# Following a nanobody's interface with a YlxR protein

We began with a 119-residue nanobody that had no dependable predicted position on its target, a bacterial YlxR domain-containing protein.

Starting design: EVQLVESGGGVVQPGGSLRLSCAASGFSFDYHQSSWVRQAPGKGPEWVSSIFKKDGDEMYADSVKGRFTISRDNSKNTLYLQMNSLRPEDTALYYCAKDNGEGGELDRSSQGTLVTVSS

Target sequence: MKVKKIPLRMCTGCMEMKPKKELIRVVRSQDGEVSMDLTGKKSGRGAYICKDIECLEKAFKTKRLSRNLDAVIDEEIYNRLREEIINE

This is the structural model for those sequences.
């Protein structure tokens, strides 16, 4: 038996498996700050969402984003992340 | 070294049941988000179910809710998928996968075990 690397990740909004390049990583840093990780190189706990405001909204409303990041995501943080997707 | 060894696939009739197992070594399932993923012939991978490390919460794709059950035995470091009321559209290669311990990113998977549901 063998393991293989998976080139796909799951969007926490729509729960579909997609290539990593089609997703945006959201990261909670060691100091607790939540931000987009556009390069994939930020340290911390991560979660993926599609490059789609609807998926961010679903991940926020269902609390999946908070659960995957083990962090409180209030409306201020949500609005900042939403703005980052719009301005990408 | 990380190893994932799956078993339990096979051919069943519609309405039948199978239980898939995925034994792990080199890491602990109770510190990782673990998932079952399937891929039908000619199609892309489809997420089936996950179990979260911290609270053991379970999530299911709508297409399998009420029919499939994910579970984890931490003492045997083994992930399970109980599949009931199987339908022909459940035919696929099923594999288990784990995240990297940081949440959200599945980084390793097993080779897969074929489940065929046909009359």
């Amino acid at each position: 038996m063998k393991v293989k690397k998976i080139p796909l990740r799951m969007c926490t909004g729509c729960m579909e498996m997609k290539p990593k390049k089609e997703l945006i990583r959201v990261v909670r840093s060691q100091d607790g700050e939540v931000s987009m990780d556009l390069t994939g190189k930020k340290s911390g706990r991560g979660a993926y969402i599609c490059k789609d405001i609807e998926c961010l909204e679903k991940a926020f409303k269902t609390k999946r984003l908070s659960r995957n990041l083990d962090a409180v995501i209030d409306e201020e943080i949500y609005n900042r992340l939403r703005e980052e997707i719009i301005n990408e | 070294e990380v190893q994932l060894v799956e078993s339990g696939g096979g051919v069943v009739q519609p309405g039948g049941s199978l239980r898939l197992s995925c034994a792990a070594s080199g890491f602990s399932f109770d510190y990782h988000q673990s998932s079952w993923v399937r891929q039908a012939p000619g199609k892309g991978p489809e997420w089936v179910s996950s179990i979260f490390k911290k609270d053991g919460d379970e999530m299911y794709a709508d297409s399998v809710k009420g029919r499939f059950t994910i579970s984890r035995d931490n003492s045997k470091n083994t992930l399970y998928l109980q599949m009931n009321s199987l339908r022909p559209e459940d035919t696929a290669l099923y594999y288990c996968a784990k995240d990297n311990g940081e949440g959200g990113e599945l980084d390793r998977s097993s080779q897969g075990t074929l489940v065929t549901v046909s009359s």

Every structure and outcome here came from computation, and none was measured at the bench. Residues are numbered sequentially along each chain, not by an antibody scheme. All mutations were in the binder, and each design was built on and compared with the best so far, which we call the reference.

## 1. Positions 52 and 104

The first design changed F to S at position 52 and G to A at position 104, and scored below the starting sequence. Neither molecule settled convincingly on the target, so contacts could not explain the difference.

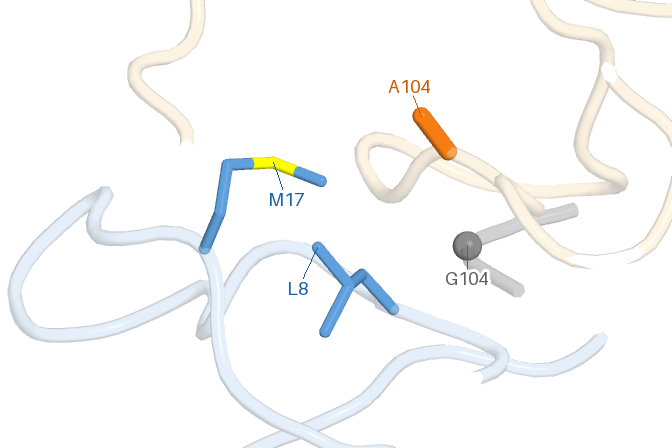
G to A at position 104 near target L8 and M17, with the old binder overlaid on the new pose (old side chain gray, new orange, target blue). The close-ups each come from a single predicted structure, whose polar contacts are dashed; the text counts only contacts that most of the models share.

## 2. Positions 53 and 107

Changing K to R at position 53 and D to Y at position 107 gave a design that scored far above the start. A well-defined pose now appeared. Binder R53 formed a salt bridge with target D70 and hydrogen-bonded to the backbone of target R67, despite the target's positive R45 nearby. Binder Y107 lay against target V3, K4 and K5, whose hydrocarbon portions plausibly suited an aromatic ring. Neither mutation could take sole credit, and both were carried into the new reference.

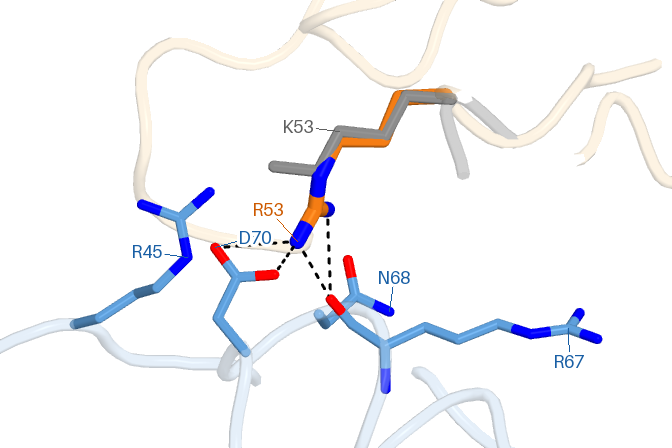
K to R at position 53 with target R45, R67, N68 and D70, the old binder overlaid on the new pose.

## 3. Positions 53 and 103

With R to E at position 53 and G to D at position 103, the design scored far below the reference. Binder E53 held no lasting contact, perhaps repelled by target D70. The backbone at 103 bonded to target Y48 instead of G46, and binder E102 lost its salt bridge with target R25.

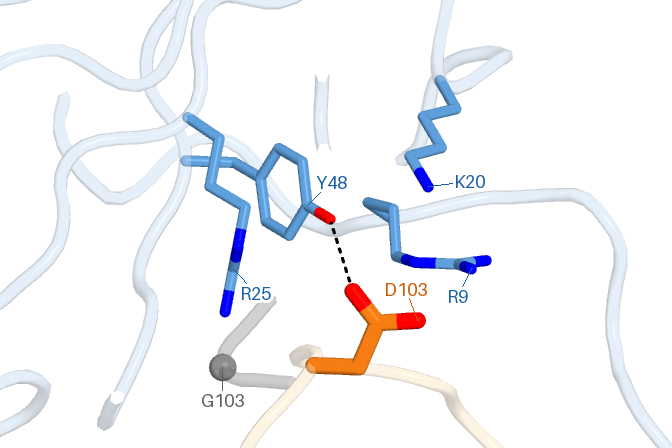
G to D at position 103 with target R9, K20, R25 and Y48, the old binder overlaid on the new pose.

## 4. Positions 35 and 59

Next came S to R at position 35 and M to Y at position 59, which scored far below the reference. Binder S35 had grazed target M10, and M59 had rested against target M15 and R64. Now no reliable pose remained, possibly because the larger side chains crowded this surface.

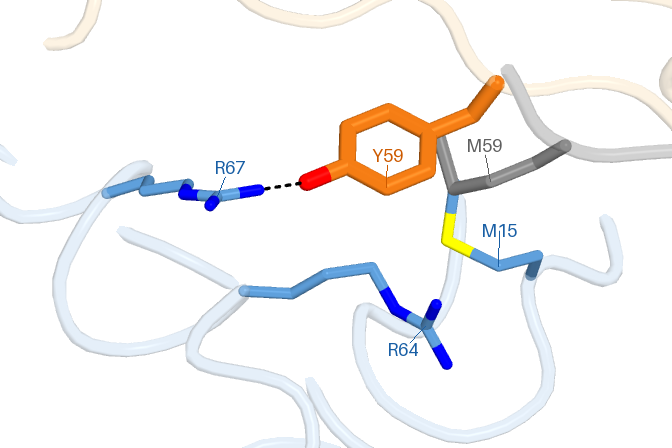
M to Y at position 59 with target M15, R64 and R67.

## 5. Positions 105 and 108

The pairing of E to D at position 105 and R to Y at position 108 scored far below the reference. The shorter acid at 105 bridged to target R9 instead of K5 and gave up its packing. Binder R108 had made a backbone hydrogen bond with target K4 and leaned on I6, whereas Y108 only brushed that stretch.

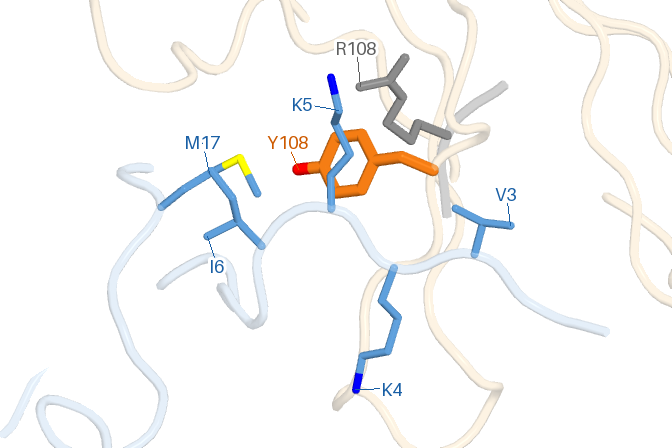
R to Y at position 108 with target V3, K4, K5, I6 and M17.

## 6. Positions 53 and 108

This design carried R to Q at position 53 and R to K at position 108, and scored far below the reference. Neither new residue engaged the target consistently, so their links to target D70, R67, K4 and I6 disappeared. Preserving the positive charge at 108 was not enough in this pair.

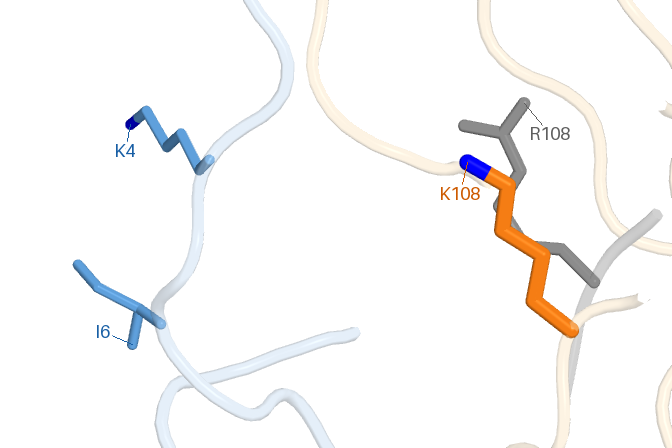
R to K at position 108 with target K4 and I6.

## 7. Positions 53 and 102

Two tyrosine mutations, R to Y at position 53 and E to Y at position 102, together scored below the reference. Binder Y53 lay against target R45, and Y102 met target G44 and the backbone of G46. Being neutral, they could not replace the salt bridges to target D70 and R25, which may explain the drop.

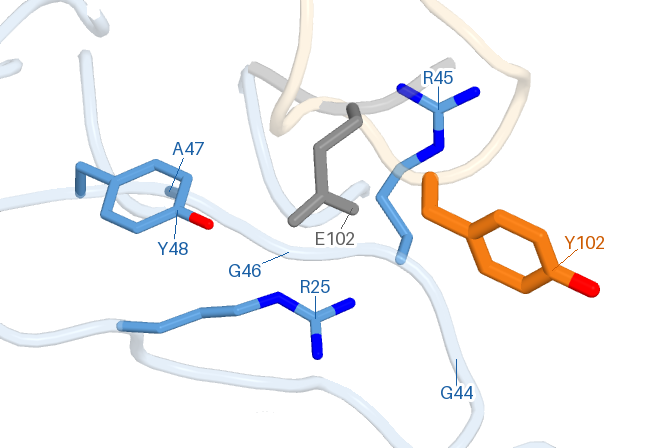
E to Y at position 102 with target R25 and G44 through Y48.

## 8. Positions 55 and 102

After D to G at position 55 and E to D at position 102, the design scored far below the reference. Glycine removed the salt bridge from 55 to target R67. Binder D102 still paired with target R25 but no longer packed against G46 and Y48, suggesting that reach mattered as well as charge.

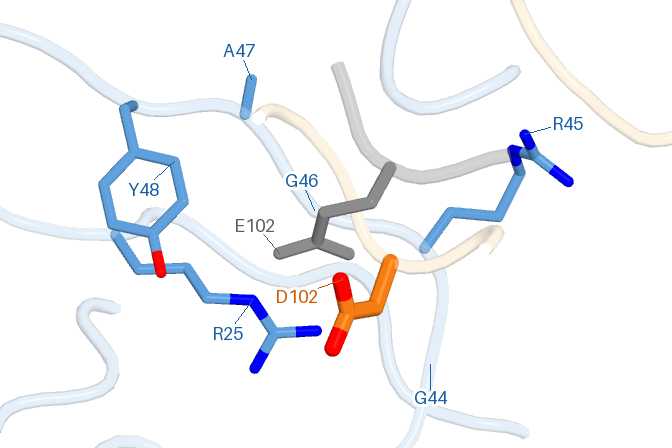
E to D at position 102 with target R25 and G44 through Y48.

## 9. Positions 100 and 107

Here N to S at position 100 accompanied Y to D at position 107, and the result scored far below the reference. Position 100 had no persistent contact before or after. Binder D107 merely skimmed target K4 and K5, despite their opposite charge, and R53 lost its bridge to target D70. Losing the ring was the likelier cause, though it was not tested alone.

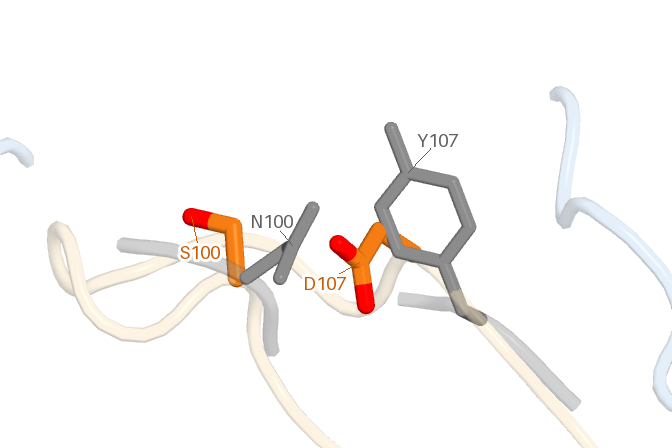
Y to D at position 107 and N to S at position 100, the old binder overlaid on the new pose.

## 10. Positions 59 and 108

Combining M to D at position 59 with R to Q at position 108 scored below the reference. Binder D59 gained salt bridges to target R64 and R67, while Q108 kept the backbone bond to target K4 without the charge conflict. However, binder P45, W47 and F52 lost packing against target L8, M17 and R64, respectively, which may have outweighed those gains.

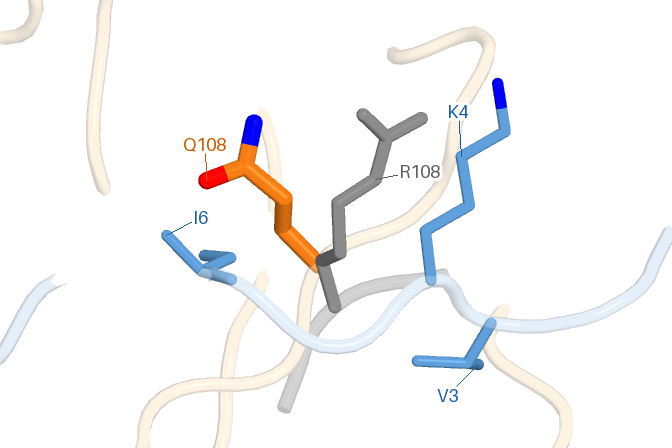
R to Q at position 108 with target V3, K4 and I6.

## 11. Positions 59 and 102

The mutation M to D at position 59 returned alongside E to Y at position 102, and the design scored below the reference. Binder D59 traded its packing on target M15 and R64 for a salt bridge to R64. Binder Y102 bonded to the backbone of target G46 but lacked the bridge to R25, so one ion pair arrived as another left.

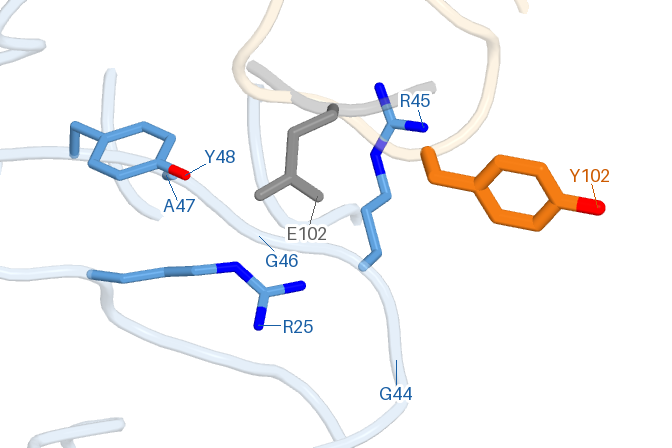
E to Y at position 102 with target R25 and G44 through Y48.

## 12. Positions 103 and 108

A design with G to V at position 103 and R to D at position 108 scored below the reference. Both backbone bonds, to target G46 and K4, survived, and V103 added contact with target N68. The cost may have been packing: D108 left target I6, and binder F52 and M59 left target R64.

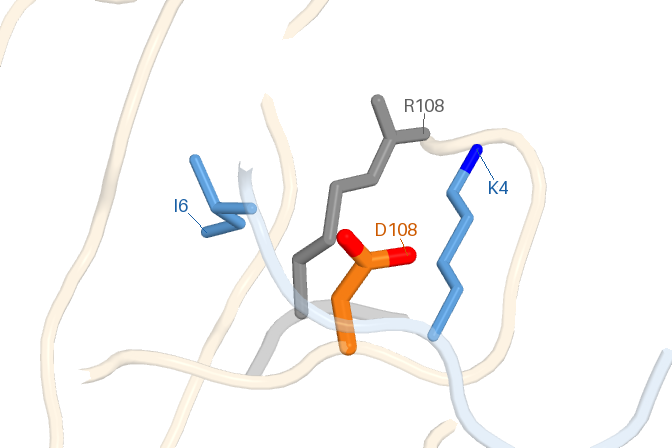
R to D at position 108 with target K4 and I6.

## 13. Positions 103 and 104

Replacing adjacent glycines, G to E at position 103 and G to L at position 104, scored far below the reference. Their backbones had hydrogen-bonded to those of target G46 and M10, and the new design could not be placed with confidence. The loop probably needed glycine's small size or flexibility.

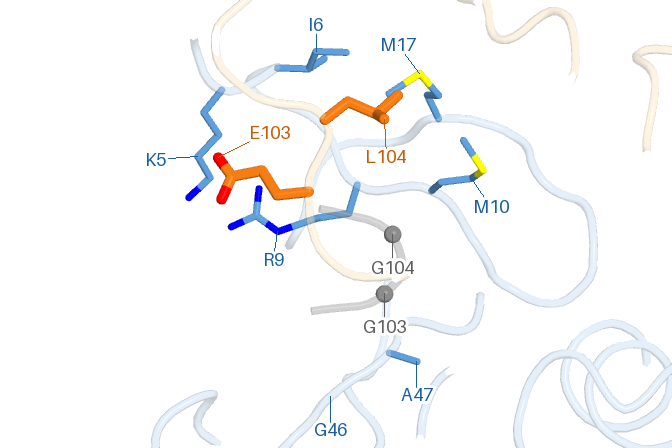
G to E at position 103 and G to L at position 104, overlaid on the earlier pose near target R9, M10, G46 and A47.

## 14. Positions 52 and 57

With F to Y at position 52 and D to Y at position 57, the design scored above the reference. Binder F52 had touched target R64 and R67; Y52 lay against R67 and N68 and hydrogen-bonded to N68. Binder Y57 replaced a salt bridge to target R67 with packing. Tyrosine's flat ring and hydroxyl plausibly suited this polar helix, although the two contributions were not separated. This design became the reference.

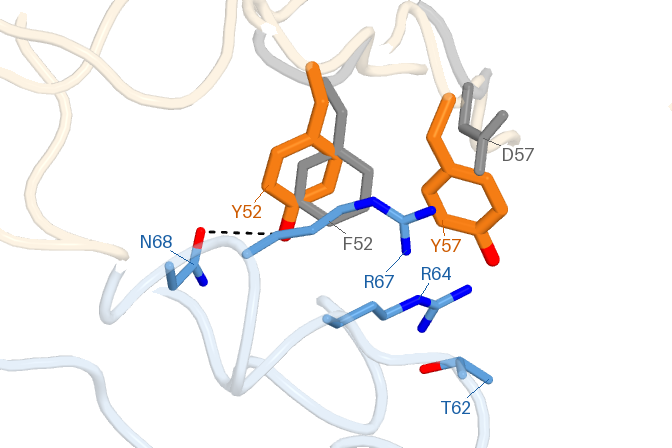
F to Y at position 52 and D to Y at position 57 with target T62, R64, R67 and N68.

## 15. Positions 32 and 52

Changing H to Y at position 32 and Y to F at position 52 scored below the new reference. Binder H32 had hydrogen-bonded to target R45 and the backbone of R67 and N68, whereas Y32 found no stable partner. Binder F52 kept the packing but, lacking a hydroxyl, lost the bond to target N68. Either loss could have mattered.

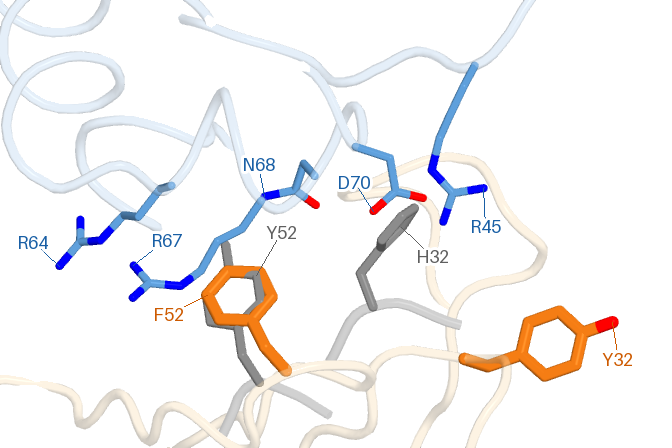
Y to F at position 52 and H to Y at position 32 with target R45, R64, R67, N68 and D70.

## 16. Positions 57 and 106

The mutations Y to F at position 57 and L to D at position 106 scored far below the reference. Binder F57 still rested on target R67. Binder D106, however, lost leucine's backbone bond to target I6 and its packing against I6 and M10, and the pose moved. A charge on that hydrophobic patch was the probable problem.

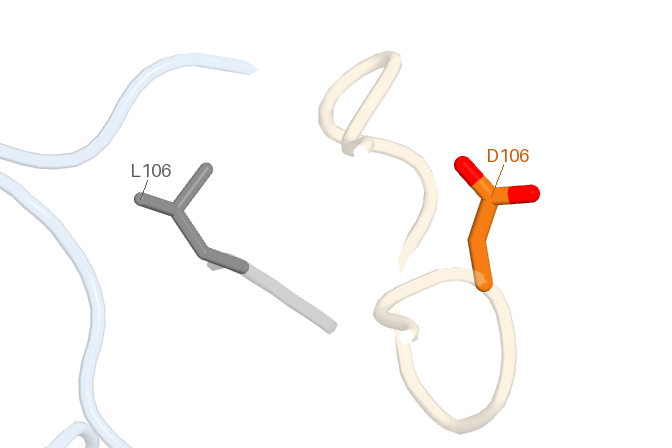
L to D at position 106, the old binder overlaid on the new pose.

## 17. Positions 103 and 104

With G to L at position 103 and G to E at position 104, the design scored far below the reference. The binder shifted, and both residues only grazed target R9, losing their backbone bonds to target G46 and M10. Again, the loop appeared to have little room for large side chains.

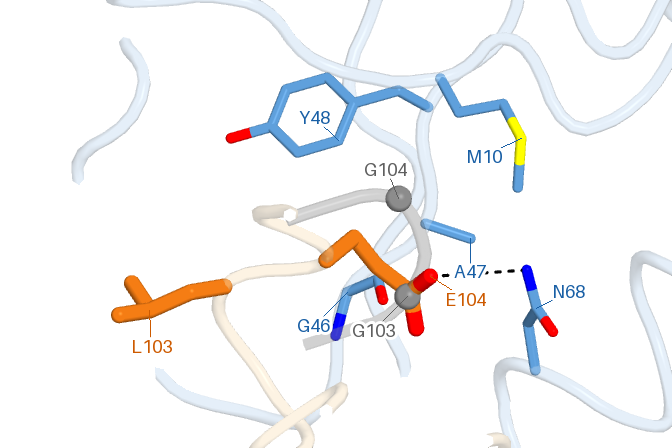
G to L at position 103 and G to E at position 104 with target M10, G46, A47, Y48 and N68.

## What this target wants from a binder

Design 14 was the best overall, scoring far above the start with a confidently predicted interface. It carried F to Y at position 52, K to R at position 53, and D to Y at positions 57 and 107.

Final sequence: EVQLVESGGGVVQPGGSLRLSCAASGFSFDYHQSSWVRQAPGKGPEWVSSIYRKDGYEMYADSVKGRFTISRDNSKNTLYLQMNSLRPEDTALYYCAKDNGEGGELYRSSQGTLVTVSS

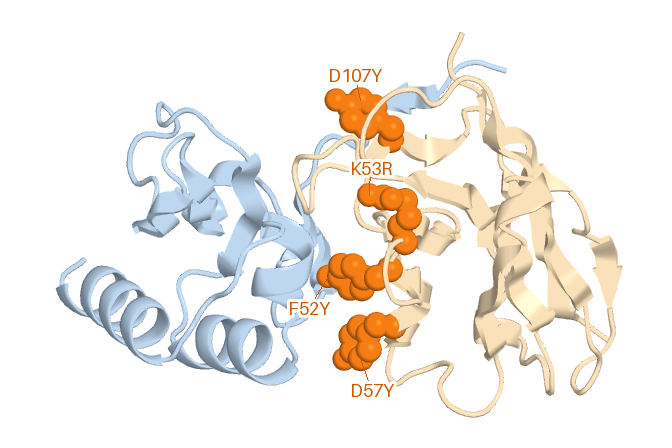
The final complex, with the target pale blue, the binder pale orange and the side chains that differ from the start as orange spheres.

The predictions favored a binder loop that met the target backbone to backbone, with G103, G104, L106, R108 and S110 bonding to target G46, M10, I6, K4 and K2, respectively. Along it, they preferred glycines at 103 and 104, hydrophobic leucine at 106, an aromatic ring at 107 and arginine at 108. Glutamates at 102 and 105 complemented target R25, K5 and R9.

Around target R67 and N68, they favored binder H32, tyrosines at 52 and 57, and an acid at 55, with M59 covering target M15 and R64. Arginine was preferred at 53, although in the final model it was binder K54 that bridged to target D70.

Because mutations came in pairs, these individual preferences remained inferences. The predictions argued against enlarging the two glycines, shortening the glutamates, or putting acids at packing positions 59, 106 and 107. Even on this positively charged surface, added salt bridges did not appear to make up for lost packing.